# A minibinder on the loop surface of a DUF1499 protein

The surface covered by this binder is made largely of loops, with exposed aromatic and aliphatic side chains bordered by arginines. It belongs to the target, a DUF1499 domain-containing protein from Alphaproteobacteria. All structures and changes in binding described here are a computer model's predictions, not laboratory observations.

Target sequence: MHEYSQHFHQQLKLSGRPNMFVVASFAMPEQPRFQQRQSLPASAIAVFENGVALLSGLPGCHILGCDYAQMEWLGSVRTKHLGFVDDLAFAVRKNDLGFADYLLMSRSRIGYWDLGTNRRRITALADELSALYL

Starting binder, 73 residues: NESYSERKAKLAKKLDEYRAGKVTPEDVLDFLVKEYDAADGDDALDYDELKSAFEEFGVEEAWEQILDFMRNA

In silico complex, binder last:
């Protein structure tokens, strides 16, 4: 896993419960709620800007922080049913090949199970982000 | 991938096992977690459809325990 700011790392709150999911372009061997994707063949800042645009367009999205210097983004969404608030995290880093490595995370603030909502949301966002660079 | 109808039939079978005393509410929850992780988009039952399935099978007490797990874990 790449190095992130202390604040971003603390907000990930990776539990492994079935109310969270992570997509990343690098290995996370100790995270059971995880899918690995390929790095994106574009500059890190370009990928970050496009990912922020996708995340900001989510219905009910509230931006909690966006740091363009660190390429770190934190936000939340309120679910239609049950009224849960889900936290979202997104970060980009340049890897050794000059490609963009990214992390996308979606997690419920409370509870144990989310009807698969966070997994479906974050995999769909990863699909949309990846599609921009086909 | 399994269709909506196939997933609904699997749920019906699991609820029958619950009514027969073969599985616990926690076993039903574990089943649901796995099914929803495997579901694509519209093939998963939404909240109202899932609740309705438990009501149709007369096992609403099990649904209340599932709902408690969703809210309070």
């Amino acid at each position: 896993m790449h190095e992130y700011s202390q604040h971003f790392h603390q907000q990930l709150k990776l539990s492994g419960r079935p109310n969270m999911f992570v997509v990343a372009s690098f290995a996370m061997p100790e995270q059971p709620r995880f899918q690995q994707r390929q790095s994106l063949p574009a500059s890190a800042i370009a990928v970050f800007e496009n990912g922020v645009a996708l995340l900001s367009g989510l219905p009910g999205c509230h931006i909690l922080g966006c740091d363009y210097a660190q390429m770190e983004w934190l936000g939340s969404v309120r679910t239609k049913h049950l009224g849960f608030v889900d936290d979202l995290a997104f970060a980009v880093r340049k890897n050794d090949l000059g490609f963009a490595d990214y992390l996308l995370m979606s997690r419920s603030r409370i509870g144990y199970w989310d009807l698969g909502t966070n997994r479906r949301r974050i995999t769909a966002l990863a699909d949309e982000l990846s599609a921009l660079y086909l | 991938n399994e269709s909506y109808s196939e997933r609904k039939a699997k749920l019906a079978k699991k609820l029958d096992e619950y009514r027969a005393g073969k599985v616990t509410p926690e076993d039903v929850l574990d089943f649901l977690v796995k099914e929803y992780d495997a579901a694509d988009g519209d093939d998963a039952l939404d909240y109202d459809e899932l609740k309705s399935a438990f009501e149709e099978f007369g096992v609403e007490e099990a649904w209340e325990q599932i709902l408690d797990f969703m809210r309070n874990a």

At the start, binder helices 2, 3 and 4 gather around the target's Tyr112, Trp113 and Leu115. Helix 2 also reaches the target's Arg33 and Arg119, and helix 4 its Phe84. Every mutation is in the binder, and each variant is built on and compared with the running best, initially the starting design.

## Helices 2 and 4 along the aromatic loop

Q: If the Phe69Ser variant were made, would it be expected to lose grip on the target?

A: Yes, its predicted grip loosens. The binder's Phe69, in helix 4, forms a backbone-to-backbone hydrogen bond with the target's Tyr112, and with serine the model cannot place the binder reliably. Serine has the same backbone groups, so the ring may help hold that backbone in position. The starting design stays.

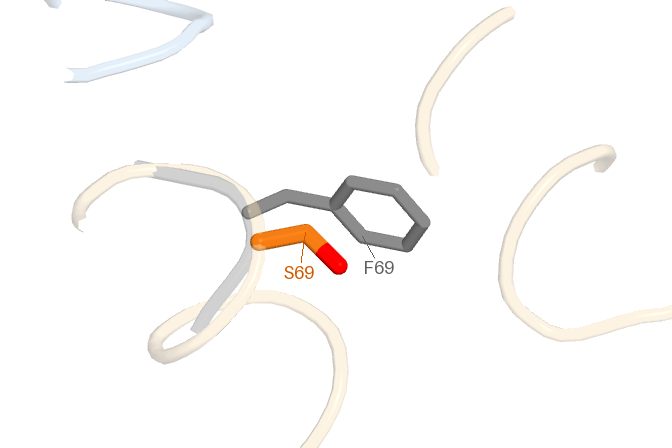
Phe69Ser, with the old side chain gray and the new one orange; target residues, blue in these close-ups, are too distant to be drawn here. Each close-up shows one of several predicted models, with close polar atoms joined by dashes; the text follows the consensus of the predictions, so the two can differ.

Q: Pick the word for the predicted binding of Tyr36Asp/Arg71Met/Ala73Pro: stronger or weaker?

A: Stronger. In helix 2, Tyr36 lies against the target's Trp113 and Leu115. Asp36 gives up Leu115 but keeps Trp113, forms salt bridges with the target's Arg119 and Arg120, and hydrogen-bonds to Arg119 through its backbone. In helix 4, Met71 touches the target's Phe84 as arginine does, but without the charge. At the C-terminus, Pro73 keeps alanine's contact with the target's Tyr112 and adds Gly111.

A carboxylate beside arginines is an attractive explanation, but the mutations arrive together and share the credit. All three are carried forward.

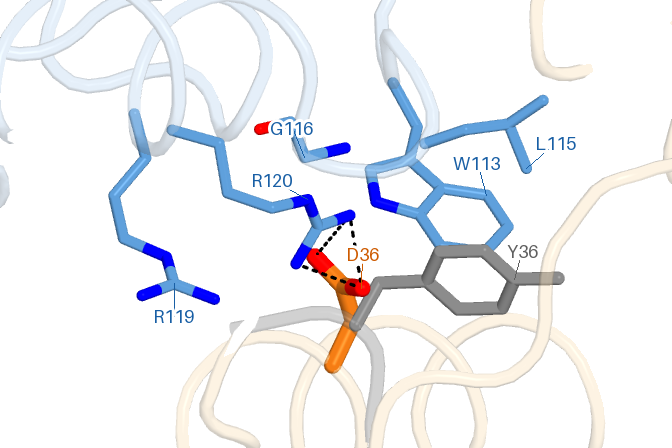
Tyr36Asp with the target's Trp113, Leu115, Gly116, Arg119 and Arg120.

Q: Where does the prediction sort Leu32Met/Asp36Phe/Met70Ala: stronger binder, weaker binder, or no change?

A: Much weaker binder. In the running best, Leu32 of helix 2 rests on the target's Trp113, and Asp36 pairs with its arginines. Met70 of helix 4 covers the target's Trp113 and Leu115 while bonding backbone to backbone with Tyr112. The variant has no dependable bound arrangement. Losing a charge and shortening a nonpolar side chain could both hurt, but this variant cannot separate them. It is set aside.

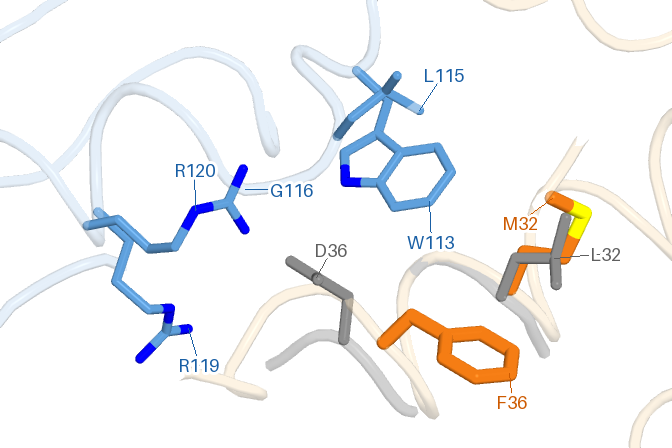
Asp36Phe and Leu32Met with the target's Trp113, Leu115, Gly116, Arg119 and Arg120.

Q: Does Leu32Phe/Ala39Asp/Pro73Leu bring about stronger predicted binding than that of the running best?

A: No, predicted binding weakens sharply. Beforehand, Leu32 meets the target's Trp113, the backbone of loop residue Ala39 bonds to its Arg119, and Pro73 sits against its Gly111 and Tyr112. Afterward, the binder's position is uncertain. A rigid ring might crowd the tryptophan, aspartate might disturb the loop, or leucine might loosen the tail. None of the three is kept.

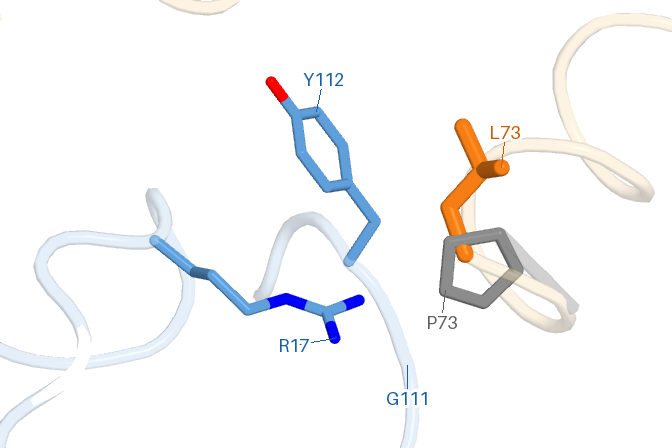
Pro73Leu with the target's Arg17, Gly111 and Tyr112.

Q: Is the Leu32Met variant predicted to outperform the running best in binding the target?

A: Yes, it outperforms it in the model. Leucine and methionine both touch the target's Trp113, so the contacts do not explain the gain. Perhaps methionine's flexible, unbranched chain and polarizable sulfur fit the indole ring more closely. The earlier loss with Leu32Met/Asp36Phe/Met70Ala now points toward the other two mutations. Met32 joins the running best.

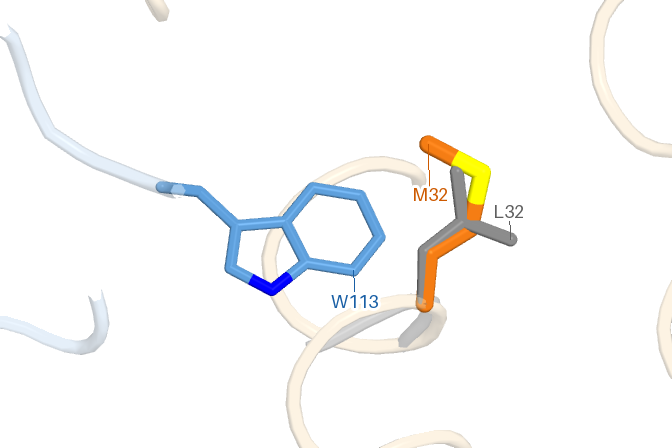
Leu32Met with the target's Trp113.

Q: Would the Asp37Ser/Asp68Glu/Met70Ala variant be expected to lose grip on the target?

A: Yes, its modelled grip loosens greatly. Asp37, in helix 2, forms salt bridges with the target's Arg33 and Arg119, which neutral serine cannot do. Asp68, in helix 4, has no consistent target partner, while alanine at 70 removes most of a side chain covering the target's Trp113 and Leu115. With no trustworthy complex to inspect, the changes at 37 and 70 are only suspects. The running best stands.

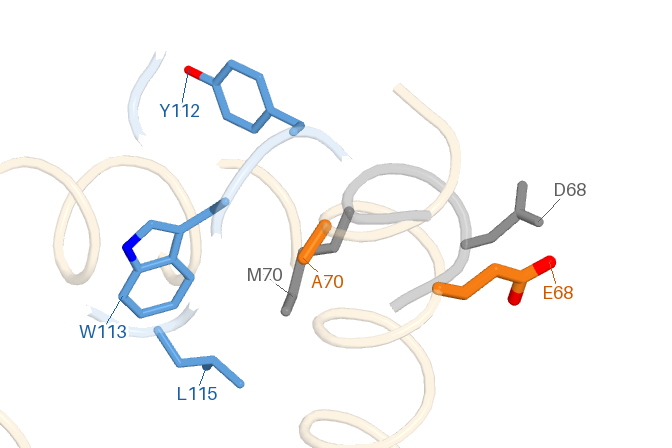
Met70Ala and Asp68Glu with the target's Tyr112, Trp113 and Leu115.

Q: Which word fits the predicted binding of Asp36Phe alone: stronger or weaker?

A: Weaker, by a wide margin. Phe36 still touches the target's Trp113, but the salt bridge to Arg120 and the backbone hydrogen bond to Arg119 disappear. The binder's Asp37 now rests against Trp113 and hydrogen-bonds to it, yet also comes close to the like charge of the target's Asp114.

Position 36 thus appears to be better served by a small acid that engages the arginines than by a large ring. That also fits the earlier gain when tyrosine was replaced. Asp36 stays.

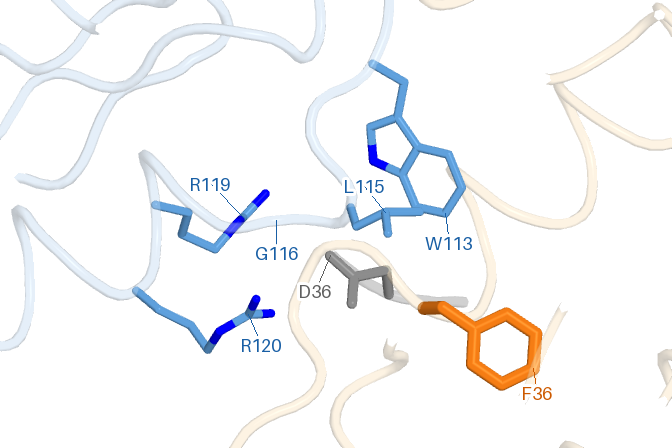
Asp36Phe with the target's Trp113, Leu115, Gly116, Arg119 and Arg120.

## The C-terminal tail

Q: Which bin does the model choose for Asn72Gln: stronger binder, weaker binder, or no change?

A: Weaker binder. Asn72 makes no lasting target contact, whereas Gln72 gains a backbone-to-backbone hydrogen bond with the target's Gly111. However, the binder's Phe69 loses its packing against the target's Tyr112, and Pro73 leaves both Gly111 and Tyr112. The tail seems to shift, trading nonpolar contact for a bond that does not repay it. Asn72 is retained.

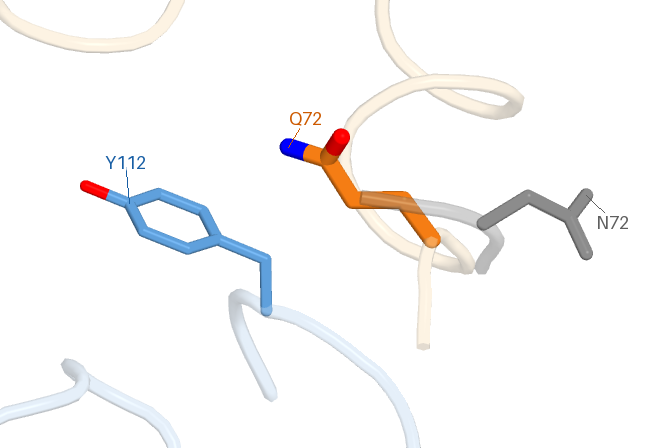
Asn72Gln with the target's Tyr112.

## Around the target's Leu115 and Arg120

Q: Does Gly41Val/Tyr47Gln/Met70Ala bring about stronger computed binding than that of the running best?

A: No, computed binding falls steeply. Gly41, in the loop after helix 2, only grazes the target's Arg120, while Val41 reaches its Arg119, Arg120 and Thr123. In helix 3, Gln47 touches the target's Leu115 as tyrosine does. Ala70 keeps Trp113 and the backbone bond to Tyr112, and adds a backbone bond to Trp113, but loses Leu115.

Elsewhere, the binder's Asp36 loses its salt bridge to Arg120, Asp37 loses its bridge to Arg119, and Leu50 leaves Trp113. The binder appears to settle differently, and the new contacts do not compensate. The variant is dropped.

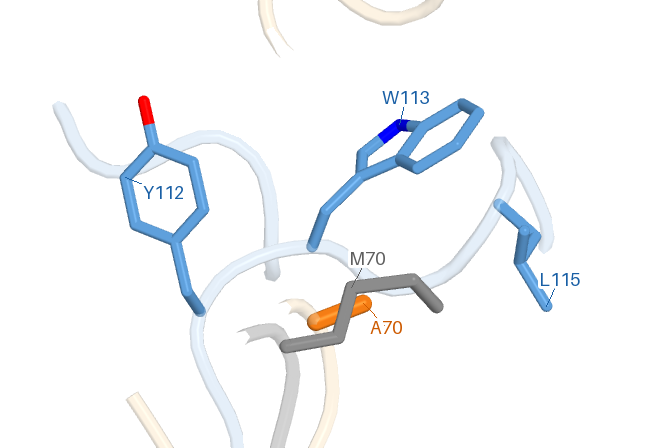
Met70Ala with the target's Tyr112, Trp113 and Leu115.

Q: Is Met70Ala by itself predicted to outperform the running best in binding the target?

A: No, it is predicted to underperform badly. Met70 spans the target's Trp113 and Leu115 and bonds to the backbone of Tyr112. With alanine, the model finds no convincing placement. A methyl group probably cannot fill the space between those nonpolar side chains. This mutation could suffice to explain the loss in each earlier variant containing it, which leaves its companions hard to judge. Met70 remains.

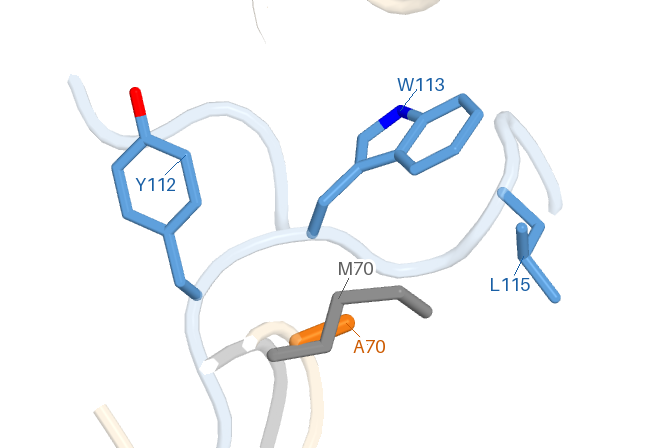
Met70Ala with the target's Tyr112, Trp113 and Leu115.

Q: If the Tyr47Gln variant were made, would it be expected to lose grip on the target?

A: Yes, its predicted grip loosens considerably. Both residues touch the target's Leu115, so the contacts alone do not account for it. Tyrosine's broad ring probably covers leucine better than a narrow chain ending in a polar amide, and it may also support the binder's fold. Tyr47 is kept.

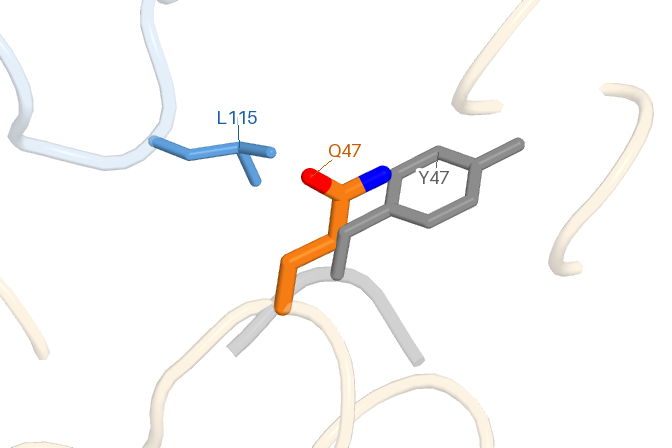
Tyr47Gln with the target's Leu115.

Q: Pick the word for the modelled binding of Met32Arg/Tyr47Arg/Met70Gln: stronger or weaker?

A: Much weaker. The three original side chains together cover the target's Trp113 and Leu115, and their replacements yield no reliable complex. The new residues are long but polar or charged, and burying such groups is costly. The added arginines may also be repelled by the target's own. No single mutation can be blamed, and none is carried forward.

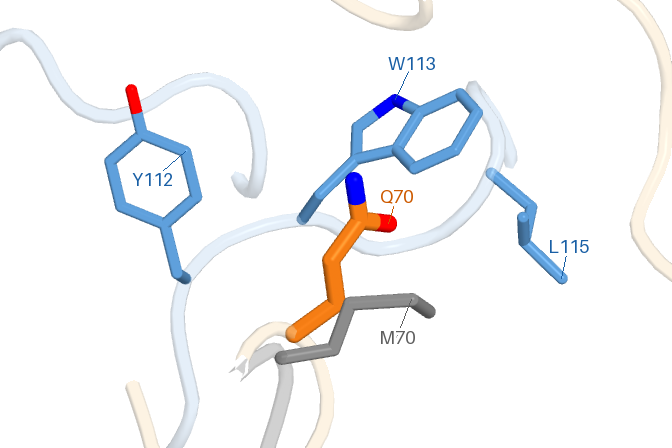
Met70Gln, with the variant laid onto the earlier design's pose, beside the target's Tyr112, Trp113 and Leu115.

## The target's Trp113 and the Phe84 edge

Q: How does the prediction sort Met32Leu/Asp37Asn/Met71Val: stronger binder, weaker binder, or no change?

A: Far weaker binder. Met32Leu undoes the earlier gain beside the target's Trp113. Asn37 keeps aspartate's shape but lacks the charge that pairs with the target's Arg33 and Arg119. Met71 reaches the target's Leu82 and Phe84, whereas valine is shorter and less suited to a helix. Each could contribute, but the variant's docking is too uncertain to say. The running best is unchanged.

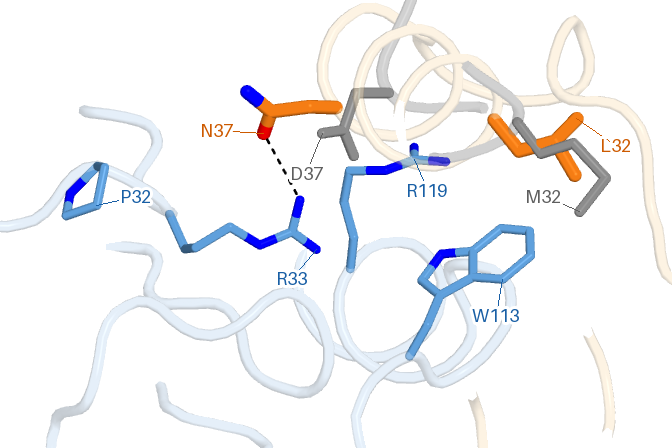
Asp37Asn and Met32Leu with the target's Pro32, Arg33, Trp113 and Arg119.

Q: Does Leu50Phe/Met71Ser/Pro73Leu bring about stronger predicted binding than that of the running best?

A: No, predicted binding drops heavily. Leu50, in helix 3, touches the target's Trp113, where phenylalanine may be too bulky. Serine at 71 offers little to the target's Leu82 and Phe84, and leucine at 73 removes the rigid ring beside its Gly111 and Tyr112. The model settles on no clear complex, so these remain possibilities. The variant is discarded.

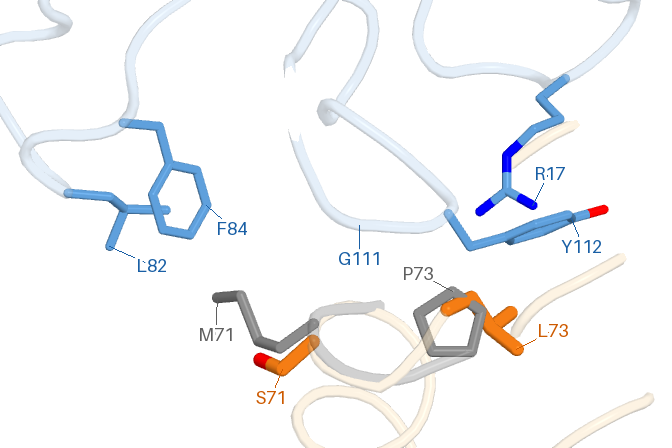
Pro73Leu and Met71Ser with the target's Arg17, Leu82, Phe84, Gly111 and Tyr112.

## The loop after helix 2, and helix 3

Q: Is Gly41Val/Asp43Asn/Glu49Asp predicted to outperform the running best in binding the target?

A: Yes, it comes out ahead in the model. Where Gly41 merely brushes the target's Arg120, Val41 lies against it, plausibly using the nonpolar stretch of arginine's side chain. Loop position 43 and helix position 49 have no persistent target contact before or after. Valine provides the visible change, but the other two could act through charge or folding, so the gain belongs to the set. All three are carried forward.

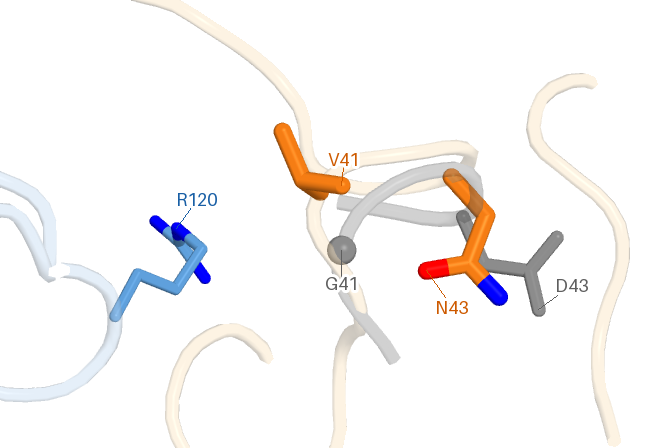
Gly41Val and Asp43Asn with the target's Arg120.

Q: Would the Phe57His variant be expected to lose grip on the target?

A: Yes, its predicted grip loosens markedly. Phe57, in helix 3, has no regular contact with the target, yet histidine leaves the binder without a well-defined position. Interface contacts do not explain this. Phenylalanine may help pack the binder's helices, a job that a smaller, polar ring would do less well. Phe57 stays.

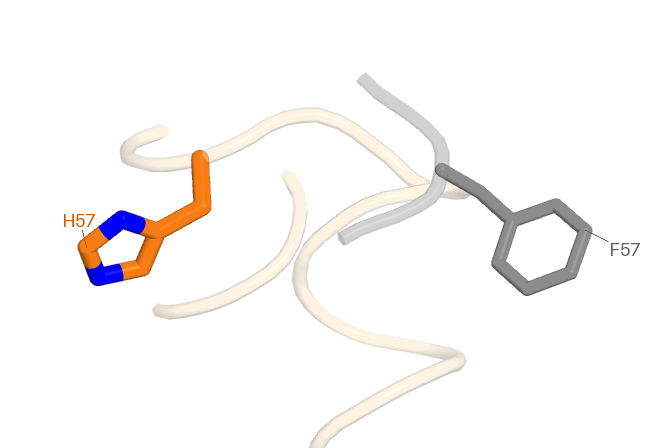
Phe57His, with the variant laid onto the earlier design's pose and no target residue near enough to be drawn.

## The whole interface

The best design overall carries Leu32Met/Tyr36Asp/Gly41Val/Asp43Asn/Glu49Asp/Arg71Met/Ala73Pro. It is predicted to bind far better than the starting design, and its interface is modelled with confidence.

Final binder: NESYSERKAKLAKKLDEYRAGKVTPEDVLDFMVKEDDAADVDNALDYDDLKSAFEEFGVEEAWEQILDFMMNP

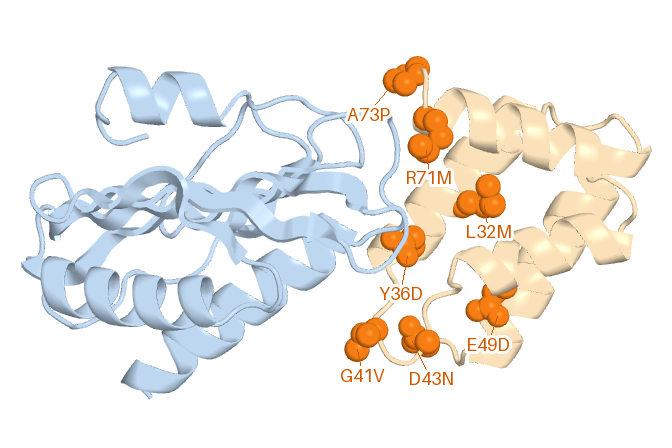
The final complex, with the target pale blue, the binder pale orange and the side chains that differ from the start shown as orange spheres.

Q: What does this target want from a binder?

A: The predictions favor nonpolar cover for the target's Trp113 and Leu115. The binder's Leu29, Met32, Val33, Leu50 and Met70 surround the tryptophan, while Tyr47 and Met70 cover the leucine. Single mutations support methionine at 32 and 70 and tyrosine at 47. Nearby, the binder's Phe69 and Pro73 rest on the target's Tyr112, Met70 bonds to that tyrosine's backbone, and Met71 meets the target's Phe84.

At the charged border, the predictions favor acids. The binder's Asp36 pairs with the target's Arg119 and Arg120 and bonds to the backbone of Gly116, while Asp37 pairs with Arg33 and Arg119. The binder's Val41 adds packing against Arg120. Among these, only Asp36 is tested alone, so the case for Asp37 and Val41, like that for Met71 and Pro73, rests on contacts and combined mutations.

The predictions argue against an aromatic ring at 36, small or polar replacements at 47, 69 and 70, and a glutamine at 72 that costs the tail its packing. They also favor keeping phenylalanine at 57, although it makes no steady contact with the target.